The target was deoxynucleotide monophosphate kinase, an enzyme that phosphorylates DNA precursors. Its site was a helical surface with a nonpolar middle and polar or charged side chains along the edges.

Target sequence: MKLIALCGKKRVGKDTAALIIDGHSYQLAAPIKEILCECQPDLGLTYLDFDGLGRDREADLGIDTYTAHKWFIQCLLMLDSKYGGSSFTCDRLAEIYKVVNEIGEKHNNVWSIRLMLTTLGTDIMVNLINPLYWCNLFVNEFMKRKNEEGYFVVVDVRQPIEIALMRAMGAKVLHIQRDTGIVSTHSTEKGILPIDGETVIINNGTLEEFESAILANI

Starting minibinder, 89 residues: MSEEERQERQRAVAQAIDDLVKLLMAINDDDDDDDDDAPSPAKRARIYDLILELIPLYIGVKDGDEDAYEEFKALREEIREEFPEYFDN

Predicted starting complex, target first:
Amino acid sequence: MKLIALCGKKRVGKDTAALIIDGHSYQLAAPIKEILCECQPDLGLTYLDFDGLGRDREADLGIDTYTAHKWFIQCLLMLDSKYGGSSFTCDRLAEIYKVVNEIGEKHNNVWSIRLMLTTLGTDIMVNLINPLYWCNLFVNEFMKRKNEEGYFVVVDVRQPIEIALMRAMGAKVLHIQRDTGIVSTHSTEKGILPIDGETVIINNGTLEEFESAILANI
Amino acid sequence: MSEEERQERQRAVAQAIDDLVKLLMAINDDDDDDDDDAPSPAKRARIYDLILELIPLYIGVKDGDEDAYEEFKALREEIREEFPEYFDN
Repeated sequence: MKLIALCGKKRVGKDTAALIIDGHSYQLAAPIKEILCECQPDLGLTYLDFDGLGRDREADLGIDTYTAHKWFIQCLLMLDSKYGGSSFTCDRLAEIYKVVNEIGEKHNNVWSIRLMLTTLGTDIMVNLINPLYWCNLFVNEFMKRKNEEGYFVVVDVRQPIEIALMRAMGAKVLHIQRDTGIVSTHSTEKGILPIDGETVIINNGTLEEFESAILANI
Repeated sequence: MSEEERQERQRAVAQAIDDLVKLLMAINDDDDDDDDDAPSPAKRARIYDLILELIPLYIGVKDGDEDAYEEFKALREEIREEFPEYFDN
């Protein structure tokens, strides 16, 4: 498969671009959503709730920090069982315990789907376990399909290490932008700027114009 | 207390945490849904609670907290009574 990386701010049309390409779509964050959903306490949440297509991800889940700790421990054990590479020493568990308490206190011990996602995905796994953990899961999935026909589309490239990996793997990088007449000063992609040989696609027109621009550049 | 004694205490609490983590991993890897000796949901929940009680004791013992080690010794006896087949020496 040809590797495509989609970069851009929220609501610039990355999901639409993925549909137009009609390839194998992959979210770097998908394993975080899956593991939290699988390991949840009895909350009745679905994958769509974690994906932002269900309930409000900012809403109070009605759990305390003790329940969040149990949920994270279950996630850590399940990640290690499924993928390896998340084995924990007691020193690491102590660090995780302290970080989860600090995050809980900062948010008045109110937990949301959003806070569970960022705490597990970044504050625990990237910052304390392995900065490449989610990237390595992506590489494994891509390598299974590297000799197949079509496109492998990574739809949520955001972090400097993620774009560095895409570039190193020879991905076609598409920077999707909206409205070239206004320079954003507050939500610019400071860590993801186009470099020479990368494509910028402006999504200010019709769907048909956007589709033509995407298809001309894959 | 000596650094050697503090290190020995750390290893004792770490071993208890490691033993409970291994127990949960063995339980979670059991494929036989109809196995009569599968732990109940309440037993699994108790093991998670014990791990969460041990982690702050590990932090305390690492810092030389005598009360954390005394509390650990009491909790270790409870664990040995609750799970004797898994924690015999």

All structures and outcomes here were computed, not measured. The binder's first helix lay against target Leu77 and Cys90, while its second spanned the site from Tyr66 and Lys70 to Asp91 and Tyr97.

The first mutant had alanine in place of binder Leu52, methionine in place of Tyr58 and glutamate in place of Ile59. Its predicted affinity decreased sharply, and it could not be placed reliably. Leu52 had nestled among target Tyr66, His69, Lys70 and Ile73, where alanine probably left a gap, though the other mutations also altered interface residues.

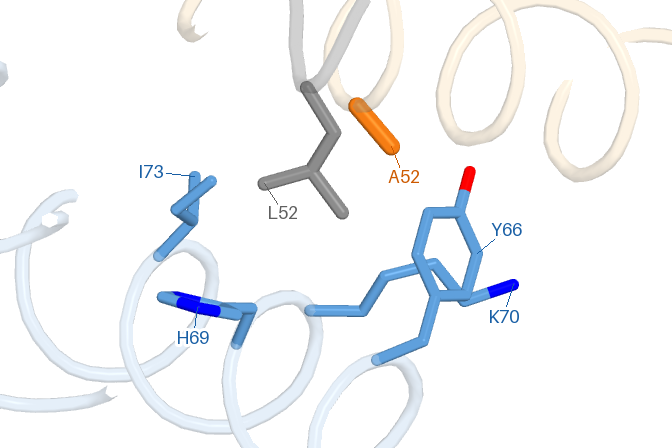
Alanine (orange) in place of Leu52 (gray), overlaid on the earlier pose, with target Tyr66, His69, Lys70 and Ile73 (blue). Dashes in these pictures mark polar contacts in a single prediction; the text goes by what most predictions agree on, which may be fewer bonds.

The binder bearing phenylalanine in place of Leu24 and valine in place of Pro56 was predicted to engage the target far less tightly than the starting design. Phe24 reached target Met78 as well as Leu77, and Val56 still met Tyr97. However, binder Tyr48 left target Ile73, and binder Asp49 lost its hydrogen bond to Tyr66, suggesting an unsettled second helix.

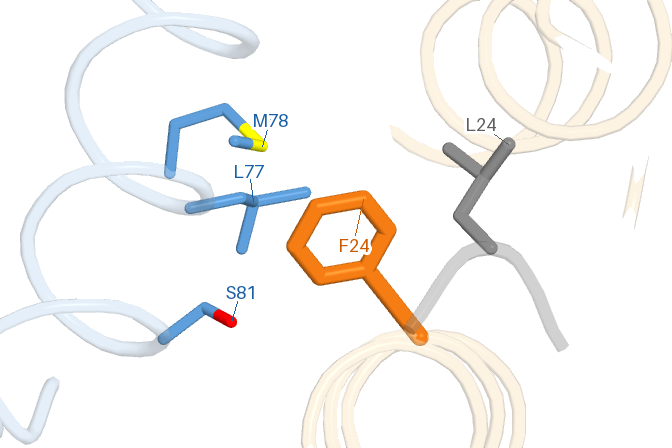
Phenylalanine in place of Leu24, with target Leu77, Met78 and Ser81.

With asparagine in place of both Asp29 and Lys62, and aspartate in place of Leu52, the modelled hold was far looser, with no dependable pose. Likely costs were a charge beside target Ile73 and removal of the salt bridge from Lys62 to target Asp91.

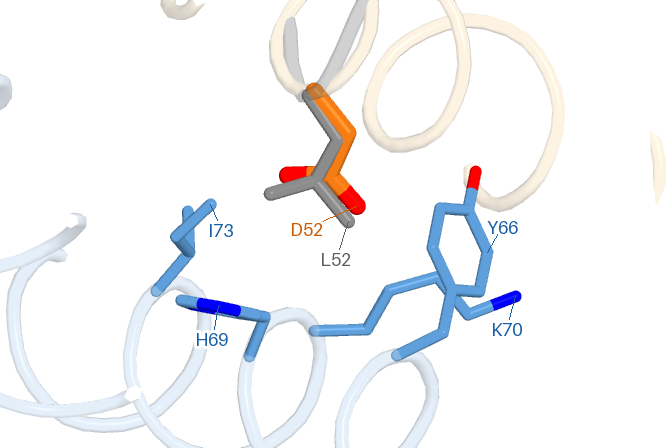
Aspartate in place of Leu52, overlaid on the earlier pose, with target Tyr66, His69, Lys70 and Ile73.

The next mutant had phenylalanine in place of Tyr48 and tryptophan in place of Tyr58. Its predicted affinity fell steeply. Phe48 exchanged target Leu77 for Lys70. Trp58 stayed against target Cys90 but lacked tyrosine's hydrogen bond to Asp91, so aromatic bulk alone seemed insufficient.

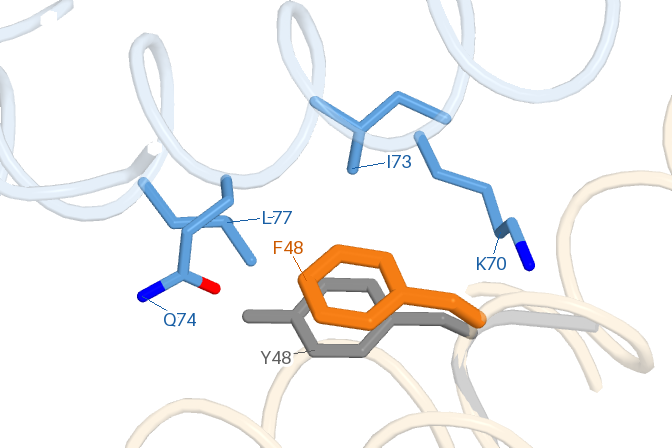
Phenylalanine in place of Tyr48, with target Lys70, Ile73, Gln74 and Leu77.

The binder bearing alanine in place of both Met25 and Lys62, and phenylalanine in place of Tyr58, was expected to engage far less tightly. Its position was uncertain, but it lacked both the hydroxyl and the positive charge that had paired with target Asp91.

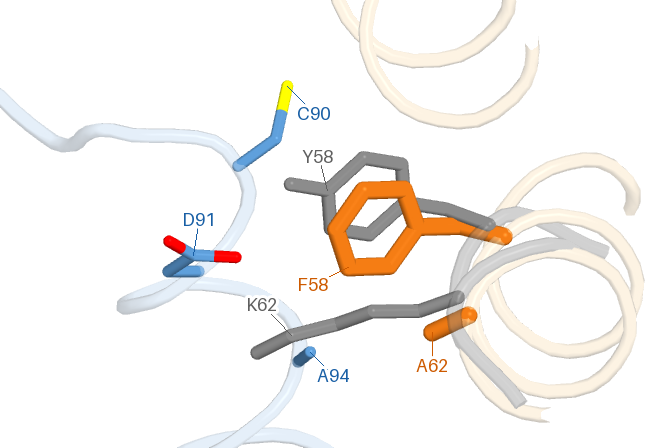
Phenylalanine and alanine in place of Tyr58 and Lys62, overlaid on the earlier pose, with target Cys90, Asp91 and Ala94.

With lysine in place of Ile55, phenylalanine in place of Tyr58 and proline in place of Lys62, the computed hold was much looser, and no clear arrangement emerged. Ile55 had rested on target Leu93 and Tyr97, an unlikely home for a charge. Both partners of target Asp91 were also gone, and proline may have distorted the helix.

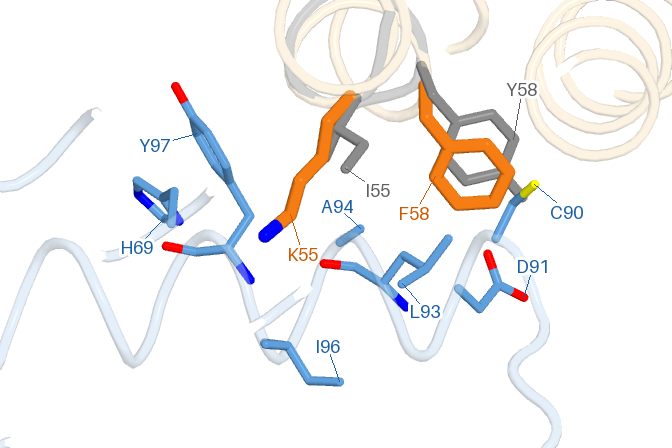
Lysine and phenylalanine in place of Ile55 and Tyr58, overlaid on the earlier pose, with target Asp91, Leu93 and Tyr97.

For the mutant with glutamate in place of Ile55 and valine in place of Ile59, predicted affinity decreased greatly. No trustworthy pose was available, but burying a carboxylate near target Leu93 would be costly, and valine offered less surface to target Ala94, Tyr97 and Lys98. The starting design remained the best so far.

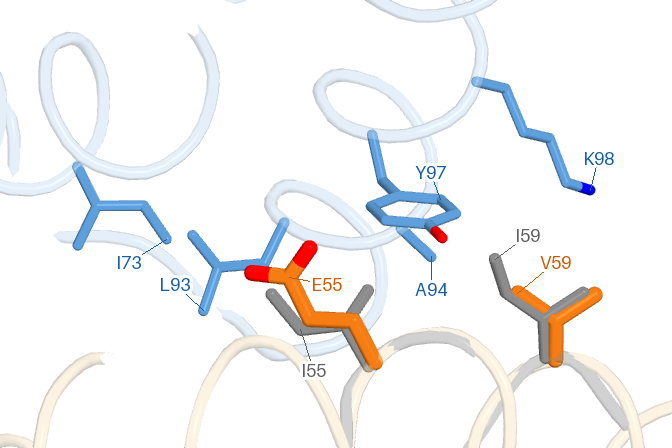
Glutamate and valine in place of Ile55 and Ile59, overlaid on the earlier pose, with target Leu93, Ala94, Tyr97 and Lys98.

The binder bearing leucine in place of both Asn28 and Arg44, and serine in place of Ala45, was predicted to engage more tightly than the starting design. None of the replaced residues had made a lasting contact. Now Leu28 lay against the nonpolar target residues Leu77 and Met78, and Ser45 hydrogen-bonded to target Lys70, while Leu44 found no regular partner. Binder Met25 also settled onto target Leu77, Asp80 and Ser81. The gain plausibly came from widening the interface, though no single mutation could be credited. All three were carried forward.

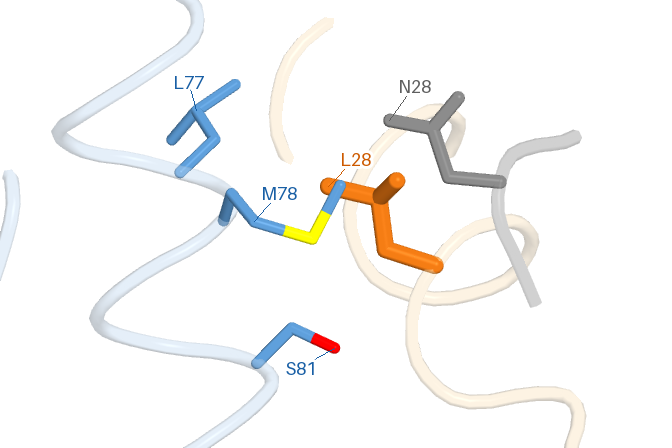
Leucine in place of Asn28, with target Leu77, Met78 and Ser81.

With valine in place of Ile17 and asparagine in place of Asp29, the modelled hold was tighter than that of the best design so far. Like their predecessors, Val17 touched target Cys90 and Asn29 hydrogen-bonded to target Ser81, so the contacts did not explain the gain. Removing a negative charge near target Asp80 may have helped. Both mutations were kept in the new best design.

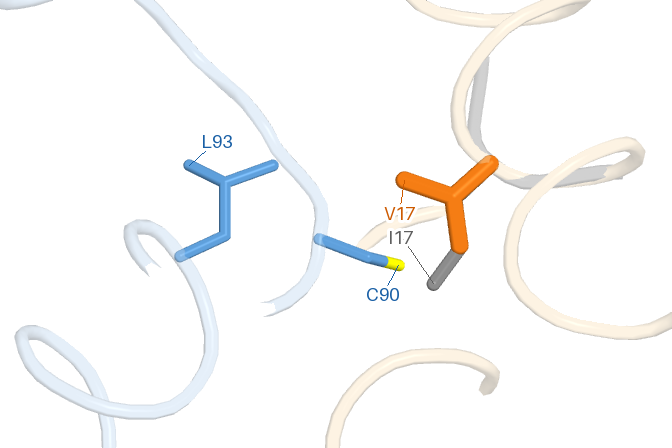
Valine in place of Ile17, with target Cys90 and Leu93.

The next mutant had phenylalanine in place of Leu28 and alanine in place of Gly60. Its predicted affinity decreased. Phe28 kept target Leu77 and Met78, and position 60 still had no consistent contact. Binder Asp18 and Val21 took over target Cys90 from Ala14 and Val17, and binder Leu24 left Leu77, suggesting that the first helix had shifted.

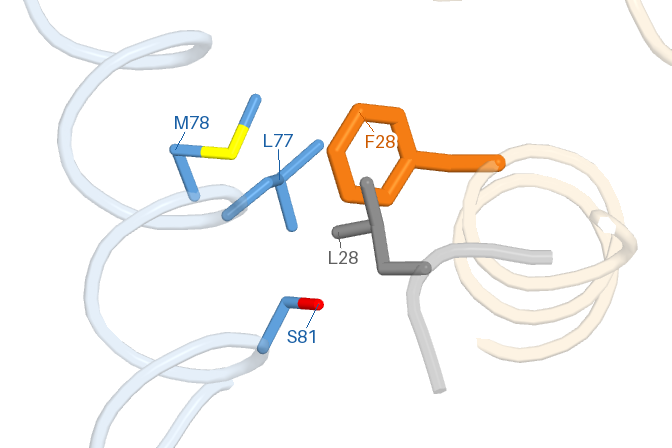
Phenylalanine in place of Leu28, with the old binder overlaid on the new pose beside target Leu77, Met78 and Ser81.

The binder bearing arginine in place of Leu28, phenylalanine in place of Tyr58 and alanine in place of Lys62 was expected to engage far less tightly than the best design so far. Arg28 added a hydrogen bond to the backbone of target Leu77, but binder Leu24 and Met25 lost contacts. Phe58 preserved the ring's packing, yet the hydrogen bond and salt bridge to target Asp91 vanished, again suggesting that this carboxylate needed polar partners.

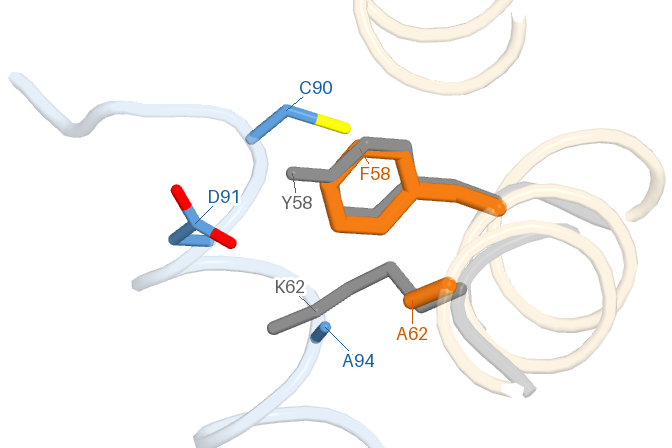
Phenylalanine and alanine in place of Tyr58 and Lys62, with target Cys90, Asp91 and Ala94.

With phenylalanine in place of both Leu28 and Leu52, and glutamine in place of Asn29, the computed hold was far looser. Phe52 kept leucine's neighbours and also reached target Tyr97. Despite other new contacts, the hydrogen bonds from binder positions 29 and 45 to target Ser81 and Lys70 disappeared. The larger rings may have pushed these edges apart.

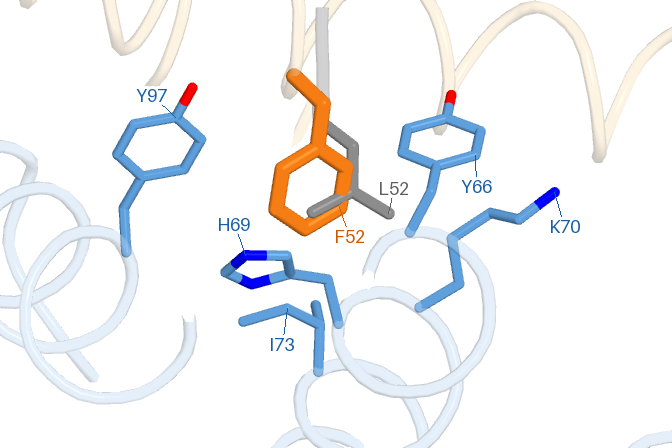
Phenylalanine in place of Leu52, with target Tyr66, His69, Lys70, Ile73 and Tyr97.

For the mutant with phenylalanine in place of Tyr48 and leucine in place of Ile59, predicted affinity dropped sharply. Phe48 retained its neighbours and added target Leu77, but Leu59 lost target Tyr97, and the first helix rearranged its contacts around target Cys90. The missing hydroxyl, the altered branching or both could have mattered.

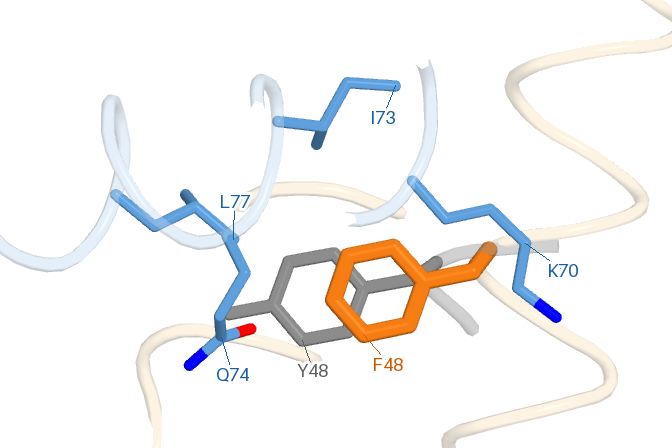
Phenylalanine in place of Tyr48, with target Lys70, Ile73, Gln74 and Leu77.

The binder bearing phenylalanine in place of Leu28, glutamate in place of Leu52 and valine in place of Ile59 was predicted to engage much less tightly, and its placement was unresolved. Like aspartate, glutamate probably suited leucine's niche poorly, even with target Lys70 nearby.

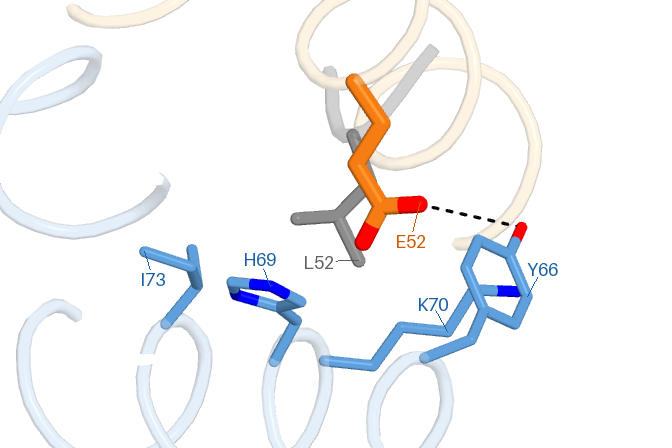
Glutamate in place of Leu52, with target Tyr66, His69, Lys70 and Ile73.

With serine in place of Asn29, tryptophan in place of Ser45 and asparagine in place of Leu52, the modelled hold was far looser. Asn52 hydrogen-bonded to target His69 but gave up Tyr66. Trp45 leaned on target Gln74 instead of bonding to Lys70, and Ser29 lost target Ser81. The new contacts apparently could not replace the old.

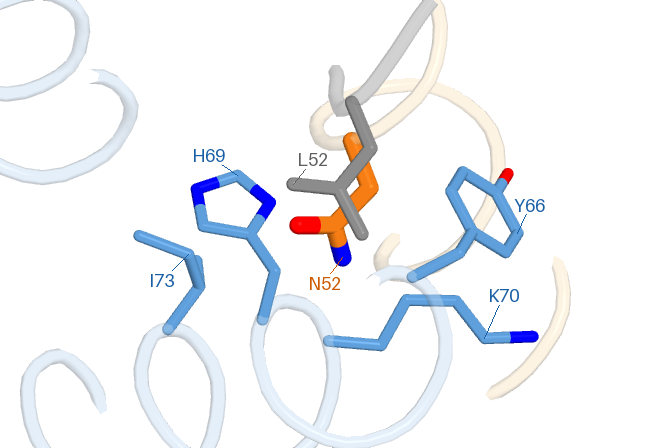
Asparagine in place of Leu52, with target Tyr66, His69, Lys70 and Ile73.

The best design overall was the ninth mutant, which differed from the start by Val17, Leu28, Asn29, Leu44 and Ser45 and had a confidently predicted interface.

Final sequence: MSEEERQERQRAVAQAVDDLVKLLMAILNDDDDDDDDAPSPAKLSRIYDLILELIPLYIGVKDGDEDAYEEFKALREEIREEFPEYFDN

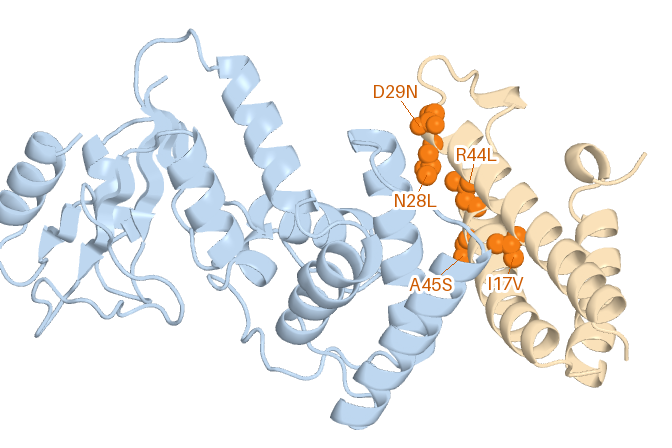
The final complex, with the target pale blue, the binder pale orange and the side chains changed from the start as orange spheres.

Against this target, the predictions favored a closely fitted nonpolar core on the binder's second helix: Leu52 beside target Tyr66 and Ile73, and Ile55 and Ile59 around target Ala94 and Tyr97. Flanking it, they favored keeping Tyr48 against target Ile73 and Gln74, an acid at 49 and a small hydroxyl at 45 for target Lys70, and Tyr58 and Lys62 as polar partners for target Asp91. On the first helix, they favored flexible nonpolar side chains at 24, 25 and 28 around target Leu77, small ones at 14 and 17 against Cys90, and a neutral amide at 29 beside Ser81.

Because mutations always came in groups, these individual preferences remained inferences. The predictions disfavored designs that charged or reshaped the core, put larger rings at 24 or 28, or stripped target Asp91 of its partners. They favored leaving the core intact and refining its edges.